The surface this binder covers, on a PBP domain-containing protein from Rheinheimera, is a helical face flanked by loops, with aromatic side chains set among polar and positively charged ones. A 75-residue minibinder lay across it on two helices. All the structures and binding effects described here were computed, and none was measured.

Target sequence: MLVLFSGCWSFMLAKPLHAADFVVVVHKDNRSEITQQLLMQLYLKKTAAFADGKAATLLHLPRSSAEHQQFCLELLNLTAHQYQSYWSRLVFTGNASNLQFANADSILQQVQQNPAAIAYLPADTALSGVRQLGFLRDGQWRDAPVTY

Starting binder: DEEELREIIRRARENLRNYARELLQQLRRRRRSGDDSEDAREYIRDALEDFQYMMKDFREYLREVLREERRRRRQ

The predicted pose of the binder on its target:
């Protein structure tokens, strides 16, 4: 008895399990701790400062990059266009300056040199001379590993 | 009052003008650097397109300011 099973050899190409989509970095001397809510508030300019009261300078990956779009969606639930429009209103009211965009190498250099800087980078970025605050994975924030 | 409304509108126009001036200076520096890479051209194109959207947002902001002032005067 021959059962013709049209075997779906779906090699389900299992996507690699991502450890993270983005890492969030600050200057090595910046000892601030951050929650997902504070990270969101900084990037929406709802607060201007880290928890210790020091002002934050926000850096972004290039305006048209898929990474910038993904970060806006994952952290803020906004498209990059919606984020830009939100920021425009801040500019009109005198509550923000221009958004600062740079490629990953330039971001690393700026974070290394500026104690006020905060930035996100693709998770596979080789980090040097910066402090990792945590990471985003699928819209979820995780602090750096906790030691009990 | 009418003076407060004029000041709000004046500030918003000045803030937009400062934004535009700073953006233009950045774009001029990139052109003077001789960087003709696709990344540099894309940065310029994106910045100009976003500025066009910002102008639409500015007009809408002014409408909202005027509408809110009319609402406050009725109360």
């Amino acid at each position: 008895m021959l059962v013709l099973f049209s075997g779906c050899w779906s090699f389900m190409l299992a996507k690699p399990l991502h450890a993270a989509d983005f890492v969030v970095v600050v200057h090595k001397d910046n000892r601030s701790e951050i929650t997902q809510q504070l990270l969101m508030q900084l990037y929406l300019k709802k607060t201007a400062a880290f928890a210790d009261g020091k002002a934050a300078t926000l850096l972004h990956l290039p305006r048209s990059s898929a990474e910038h779009q993904q970060f806006c969606l994952e952290l803020l639930n906004l498209t990059a266009h919606q984020y830009q429009s939100y920021w425009s209103r801040l500019v009109f009211t005198g509550n923000a300056s221009n958004l600062q965009f740079a490629n990953a190498d330039s971001i690393l250099q700026q974070v290394q040199q500026n104690p006020a800087a905060i930035a996100y980078l693709p998770a596979d970025t080789a980090l040097s001379g910066v402090r990792q605050l945590g990471f985003l994975r699928d819209g979820q924030w995780r602090d750096a590993p906790v030691t009990y | 009052d009418e003076e407060e409304l004029r000041e709000i509108i004046r500030r918003a126009r000045e803030n937009l003008r400062n934004y535009a001036r700073e953006l233009l200076q950045q774009l001029r520096r990139r052109r003077r650097s001789g960087d003709d890479s696709e990344d540099a051209r894309e940065y310029i194109r994106d910045a100009l397109e976003d500025f066009q959207y910002m102008m639409k947002d500015f007009r809408e902001y002014l409408r909202e300011v005027l509408r809110e002032e009319r609402r406050r005067r009725r109360q």

Helix 1 of the binder met the target around Val91, Phe92 and Asn98, while helix 2 ran from the target's Arg63 and Ser64 loop to its Arg89 and Thr93. Each candidate was built from, and compared with, the working design, meaning the best so far.

Candidate 1 was Tyr19Phe/Asp46Glu. On helix 1, Tyr19 lay against target Val91 and Asn98; on helix 2, Asp46 touched target Arg63 and hydrogen-bonded to Ser64, including its backbone. The pair was predicted to diminish binding sharply. Phe19 lost Val91, and the longer Glu46 kept only the bond to the Ser64 side chain, which suggests a looser hold at both sites.

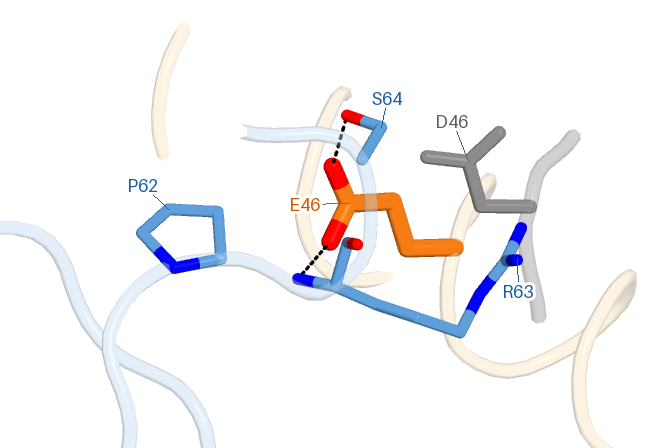
Asp46Glu beside target Pro62, Arg63 and Ser64, with the old side chain gray, the new one orange and target residues blue. Dashes in these pictures mark polar contacts in a single prediction; the discussion ignores those that don't recur across predictions.

Candidate 2, Ala12Leu/Asp57Glu, changed an alanine that grazed target Phe92 and an aspartate that hydrogen-bonded to target Ser85 while touching Ser88 and Phe92. The modelled interface deteriorated badly, and the binder could not be placed reliably. Both side chains grew, so crowding near Phe92 is possible.

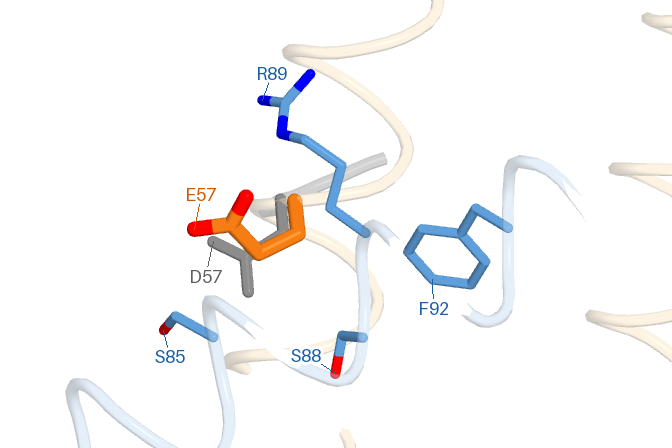
Asp57Glu with target Ser85, Ser88, Arg89 and Phe92.

Ala12Leu/Glu60Asp, candidate 3, altered two residues that only brushed the target, at Phe92 and Arg89 respectively. It was predicted to impair binding severely and gave no dependable structure. The recurring Leu12 is a suspect, but it was never tested alone.

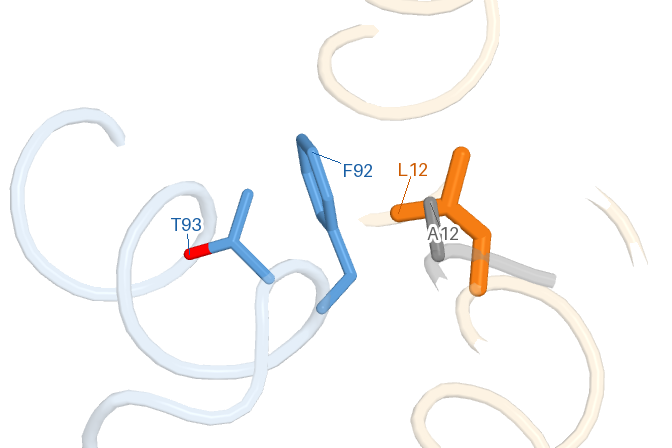
Ala12Leu near target Phe92 and Thr93.

Candidate 4 put Tyr43Phe/Ala47Asn/Tyr53Asp into helix 2. Tyr43 and Ala47 skimmed target Phe101 and Arg63 respectively, and Tyr53 rested on target His81. The modelled interface deteriorated. Asp53 formed a salt bridge with Arg63, while neither Phe43 nor Asn47 found a steady partner. The new charge pair may have been a poor exchange for the aromatic contact.

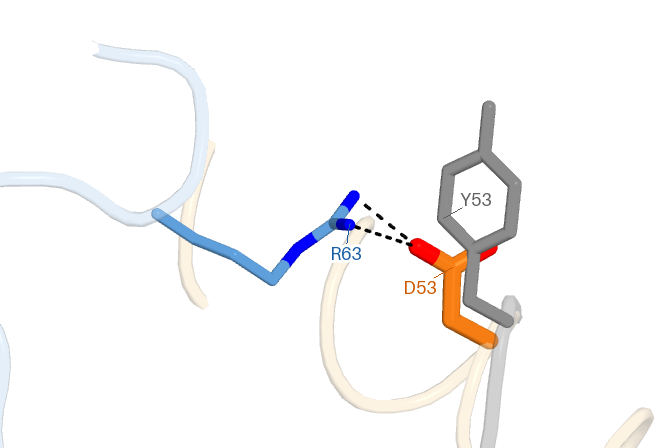
Tyr53Asp and target Arg63, with the old binder laid onto the new pose.

In candidate 5, Ala20Gly/Glu22Tyr/Tyr53Asp, the alanine had no lasting target contact, Glu22 just reached target Asn98, and Tyr53 lay on target His81. Predicted binding diminished steeply. With no trustworthy pose the cause is unclear, though glycine tends to destabilize helices.

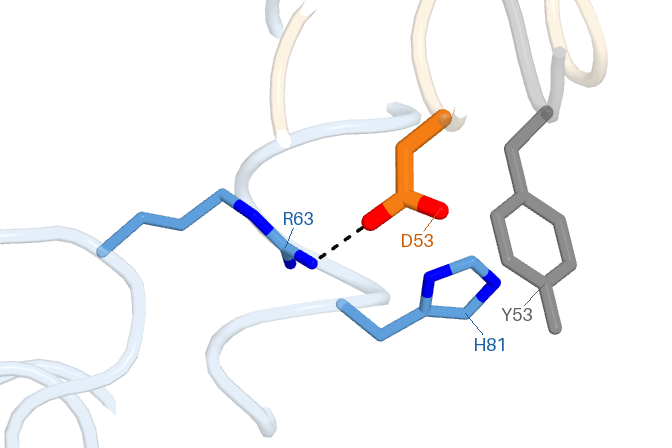
Tyr53Asp with target Arg63 and His81.

Candidate 6 introduced Asn15Trp/Tyr53Trp. Asn15 had touched target Phe92 and hydrogen-bonded to its backbone, while Tyr53 covered target His81. The mutations were predicted to impair binding greatly, and the binder's position became uncertain. A bulky indole probably could not reproduce the small amide's backbone bond.

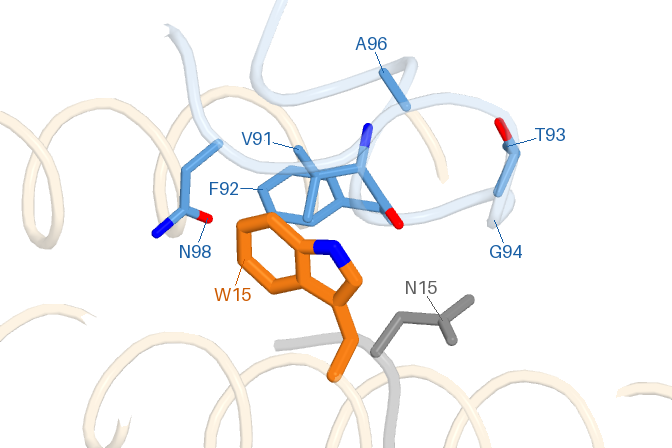
Asn15Trp laid onto the earlier pose, near target Val91, Phe92, Thr93 and Gly94.

Candidate 7, Ala12Gly/Tyr19Phe/Asp46Glu, revisited the alanine near target Phe92, the tyrosine on target Val91 and Asn98, and the aspartate on target Arg63 and Ser64. The modelled interface deteriorated markedly. Gly12 still grazed Phe92, Phe19 scarcely reached Asn98, and Glu46 held Ser64 without the backbone bond. As in candidate 1, both sites seemed to loosen.

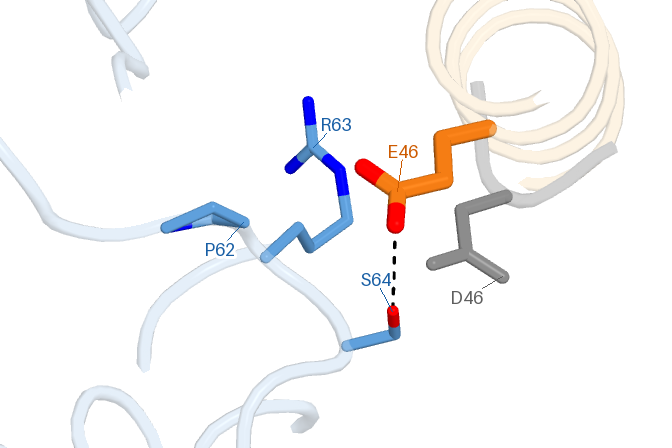
Asp46Glu alongside target Pro62, Arg63 and Ser64.

Tyr19Arg/Leu23Ile/Ala47Leu made candidate 8. Besides the tyrosine on target Val91 and Asn98, it replaced residues in faint contact with target Asn98 and Arg63. It was predicted to diminish binding heavily, and no credible pose emerged. A charged arginine may be a poor neighbor for the nonpolar Val91.

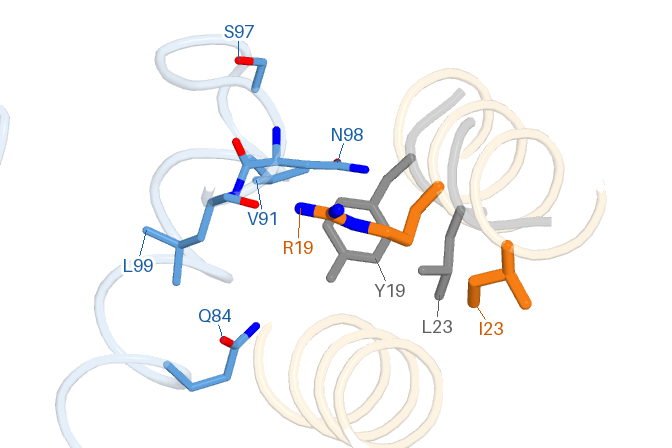
Tyr19Arg/Leu23Ile laid onto the earlier pose, with target Val91, Ser97, Asn98 and Leu99.

Candidate 9, Tyr19Phe/Gln26Met, took the hydroxyl off that same tyrosine and replaced a glutamine with no steady target partner. Again the modelled interface deteriorated severely. The complex was too uncertain for contacts to explain why.

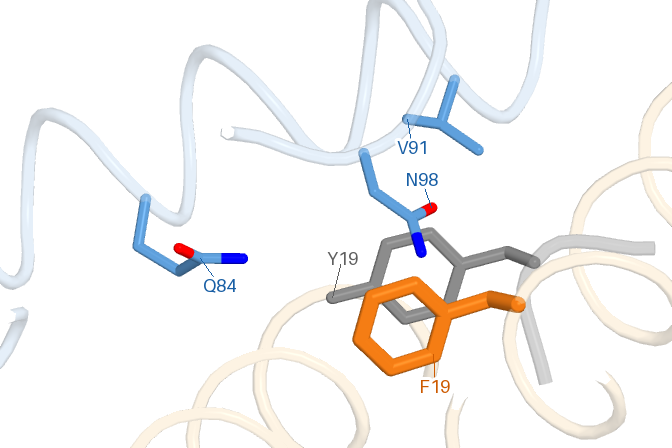
Tyr19Phe laid onto the earlier pose, with target Gln84, Val91 and Asn98.

Candidate 10 carried Ala47Phe/Asp57Ser, at the alanine skirting target Arg63 and the aspartate on target Ser85, Ser88 and Phe92. This was predicted to impair binding drastically, leaving no reliable pose. Serine may have been too short to keep the aspartate's contacts, or phenylalanine too large for its site.

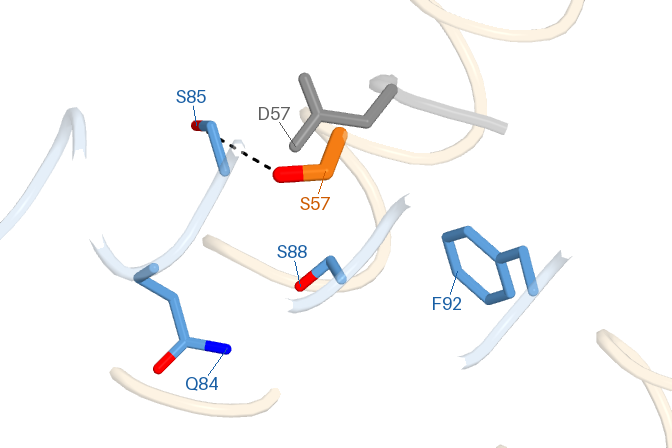
Asp57Ser with target Gln84, Ser85, Ser88 and Phe92.

Candidate 11 changed helix 1 with Arg11Met/Leu16Ile/Tyr19Trp. Arg11 and Leu16 lightly touched target Phe92, next to Tyr19 on target Val91 and Asn98. Computed binding diminished greatly, and the binder found no convincing position. The larger ring or the branched isoleucine might have disturbed the helix's fit.

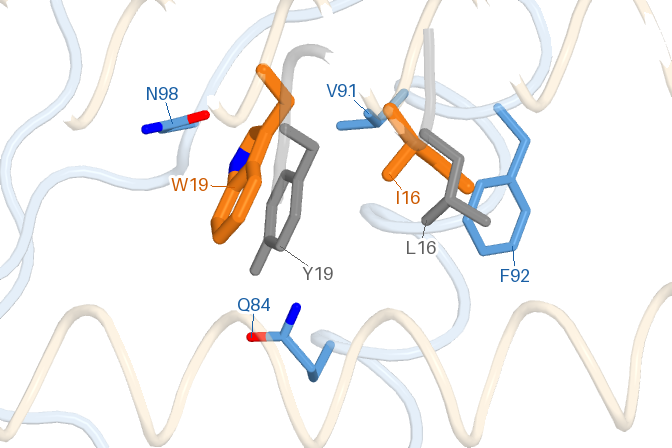
Leu16Ile/Tyr19Trp with target Gln84, Val91, Phe92 and Asn98.

Glu22Leu/Tyr61His, candidate 12, replaced the glutamate at the fringe of target Asn98 and a tyrosine lying across target Arg89, Phe92 and Thr93. The modelled interface deteriorated sharply, so the starting binder remained the working design. No firm pose was available, but the smaller histidine would plausibly cover less of that patch.

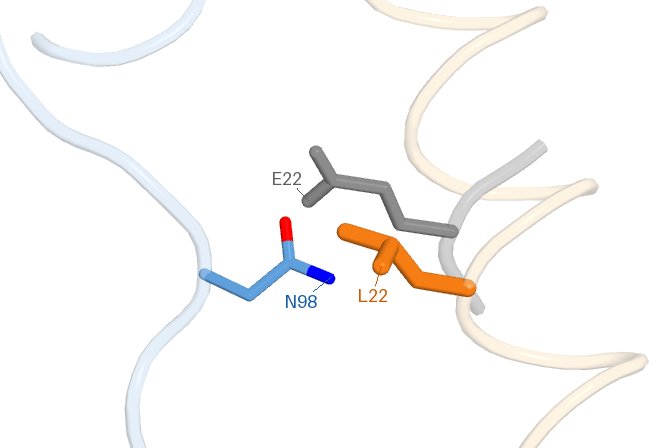
Glu22Leu laid onto the earlier pose, beside target Asn98.

Candidate 13 was Tyr19Phe/Asp46Glu/Asp50Phe. Tyr19 sat on target Val91 and Asn98, and Asp46 on target Arg63 and Ser64; Asp50, in the middle of helix 2, touched target Gln84 and formed a salt bridge with Arg63. The trio was predicted to boost binding and became the working design.

Phe50 nestled against target Arg63, Gln84, Trp87 and Leu99. Phe19 met target Val91, Ser97 and Asn98, and Glu46 bonded to the backbone of target Arg63 and Ser64 while making its own salt bridge to Arg63. Candidate 1 differed only in lacking Asp50Phe, so that mutation made the difference in this background. Its ring probably reached a hydrophobic patch that aspartate could not use, steadying the contacts around it.

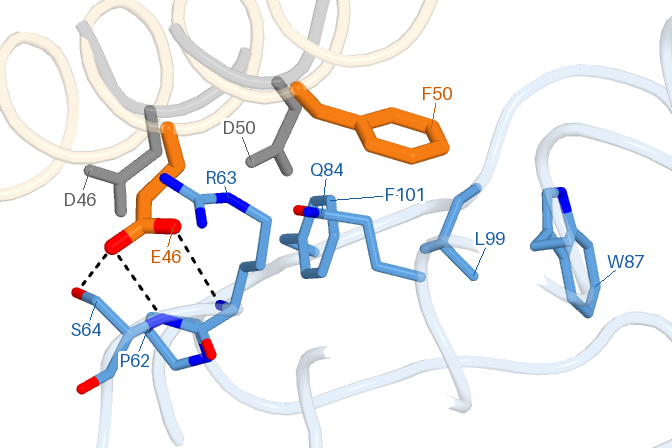
Asp46Glu/Asp50Phe with target Arg63, Ser64, Gln84, Trp87 and Leu99, the old binder laid onto the new pose.

Candidate 14 added Ala47Asn/Glu49Gly. By now Ala47 had no consistent target contact, and Glu49 formed a salt bridge with target Arg63. The modelled interface improved, and both mutations joined the working design.

Asn47 lay against target Phe101 and hydrogen-bonded to its backbone, while binder Gln26 and Tyr43 picked up target Gln100. The salt bridges to Arg63 from binder positions 46 and 49 disappeared. A closer fit to the Phe101 loop may have outweighed that loss, although neither mutation was isolated. Asn47 had found no partner in candidate 4, so its value likely depends on its neighbors.

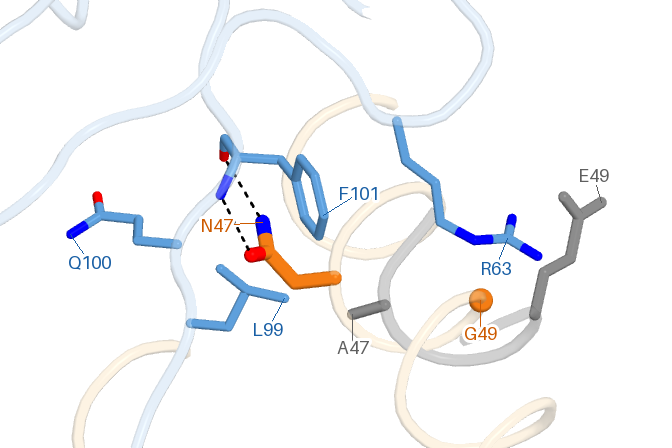
Ala47Asn/Glu49Gly with target Arg63, Leu99, Gln100 and Phe101.

In candidate 15, Phe19Ser/Glu60Gln/Tyr61Phe, the old Phe19 spanned target Val91, Ser97, Asn98 and Leu99, Glu60 brushed target Arg89, and Tyr61 leaned on target Arg89 and Phe92. The set was predicted to impair binding and was dropped. Ser19 hydrogen-bonded to Asn98, Gln60 had no steady contact, and Phe61 kept the tyrosine's partners. Losing the ring at position 19 seems the likeliest cost.

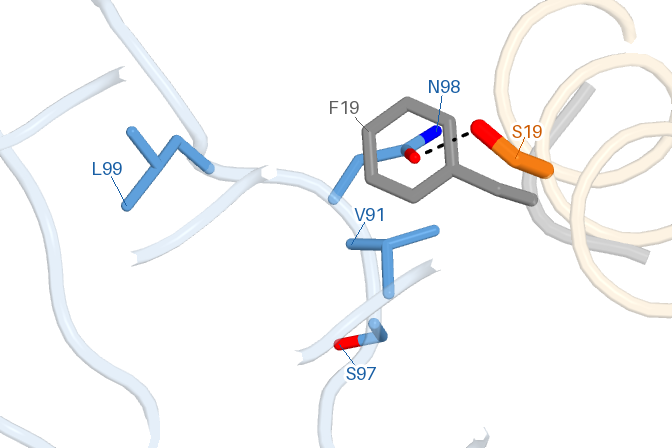
Phe19Ser with target Val91, Ser97, Asn98 and Leu99.

Candidate 16 was Arg30Tyr/Tyr43His. Arg30 hydrogen-bonded to target Ser106, and Tyr43 bonded to target Gln100 while covering it, Phe101 and Ala102. Predicted binding diminished. Tyr30 hardly reached Ser106, and His43 made only a bond to the Phe101 backbone, apparently too little to replace what was lost.

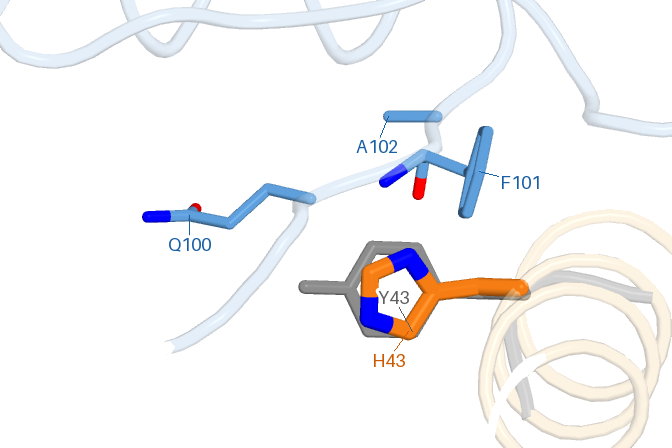
Tyr43His with target Gln100, Phe101 and Ala102.

Glu42Trp/Glu46Pro formed candidate 17. Glu42 grazed target Pro62 and Asn103, while Glu46 touched Pro62 and hydrogen-bonded to target Arg63 and Ser64. Here the modelled interface deteriorated. Trp42 settled on Pro62 and Asn103, and Pro46 on target Arg63 and Phe101, but the glutamate's hydrogen bonds were gone. That loss, or proline's tendency to distort helices, could explain the result.

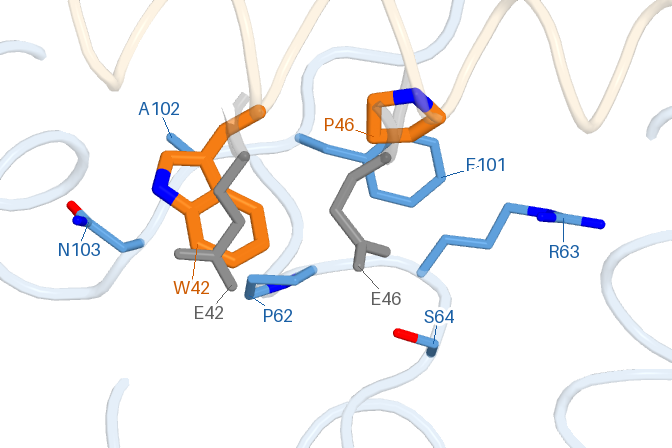
Glu42Trp/Glu46Pro with target Pro62, Arg63, Ser64, Phe101 and Asn103.

Candidate 18, Asn47Leu/Asp57Thr, replaced the asparagine bonded to the backbone of target Phe101 and an aspartate that now hydrogen-bonded to target Ser88, paired with Arg89 and touched Phe92. It was predicted to diminish binding sharply. Leu47 merely skimmed target Asn98, and Thr57 touched Ser88 and Phe92 without the hydrogen bond or salt bridge. Losing polar partners at both positions probably accounts for the drop.

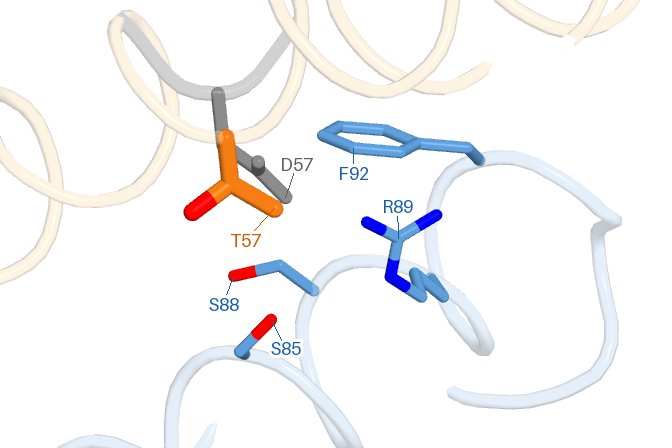
Asp57Thr with target Ser85, Ser88, Arg89 and Phe92.

The best design overall was candidate 14, carrying Tyr19Phe/Asp46Glu/Ala47Asn/Glu49Gly/Asp50Phe. Together these mutations were predicted to improve binding greatly over the start, with a confidently modelled interface.

Final binder: DEEELREIIRRARENLRNFARELLQQLRRRRRSGDDSEDAREYIRENLGFFQYMMKDFREYLREVLREERRRRRQ

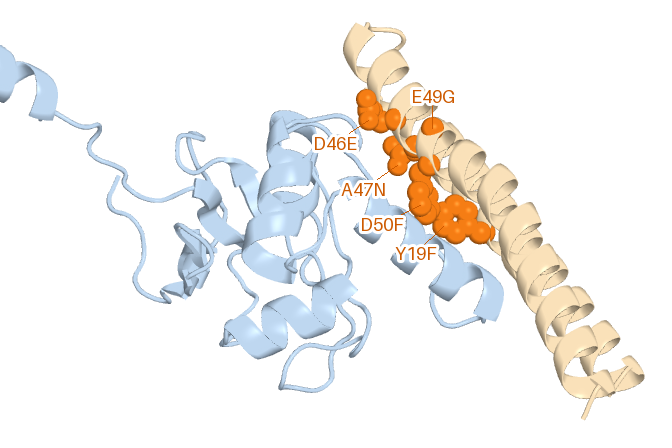
The final complex, with the target pale blue, the binder pale orange and side chains that differ from the start as orange spheres.

For this target, the predictions favor a nonpolar center edged with well-placed hydrogen bonds. The best-supported choice is phenylalanine at binder position 50, against target Trp87, Leu99 and Phe101. A ring at binder position 19 covers target Val91 and the Asn98 loop, though phenylalanine there was favored only alongside Phe50. Binder Ala12, Met54, Phe58 and Tyr61 surround target Phe92, while binder Tyr43 and Tyr53 cover the target's Gln100 loop and His81 region.

The favored polar residues often reach the target's backbone: binder Asn15 to Phe92, Glu46 to Arg63 and Ser64, and Asn47 to Phe101. Acidic side chains at binder positions 57 and 64 pair with target Arg89, whereas salt bridges to target Arg63 appeared dispensable. Although the mutations came in groups and blame is uncertain, the predictions argue against bulk at binder positions 12 and 15, replacing the six-membered rings at 19, 43, 53 and 61 with other shapes, proline at 46, large nonpolar residues at 47, and giving up the aspartate at 57.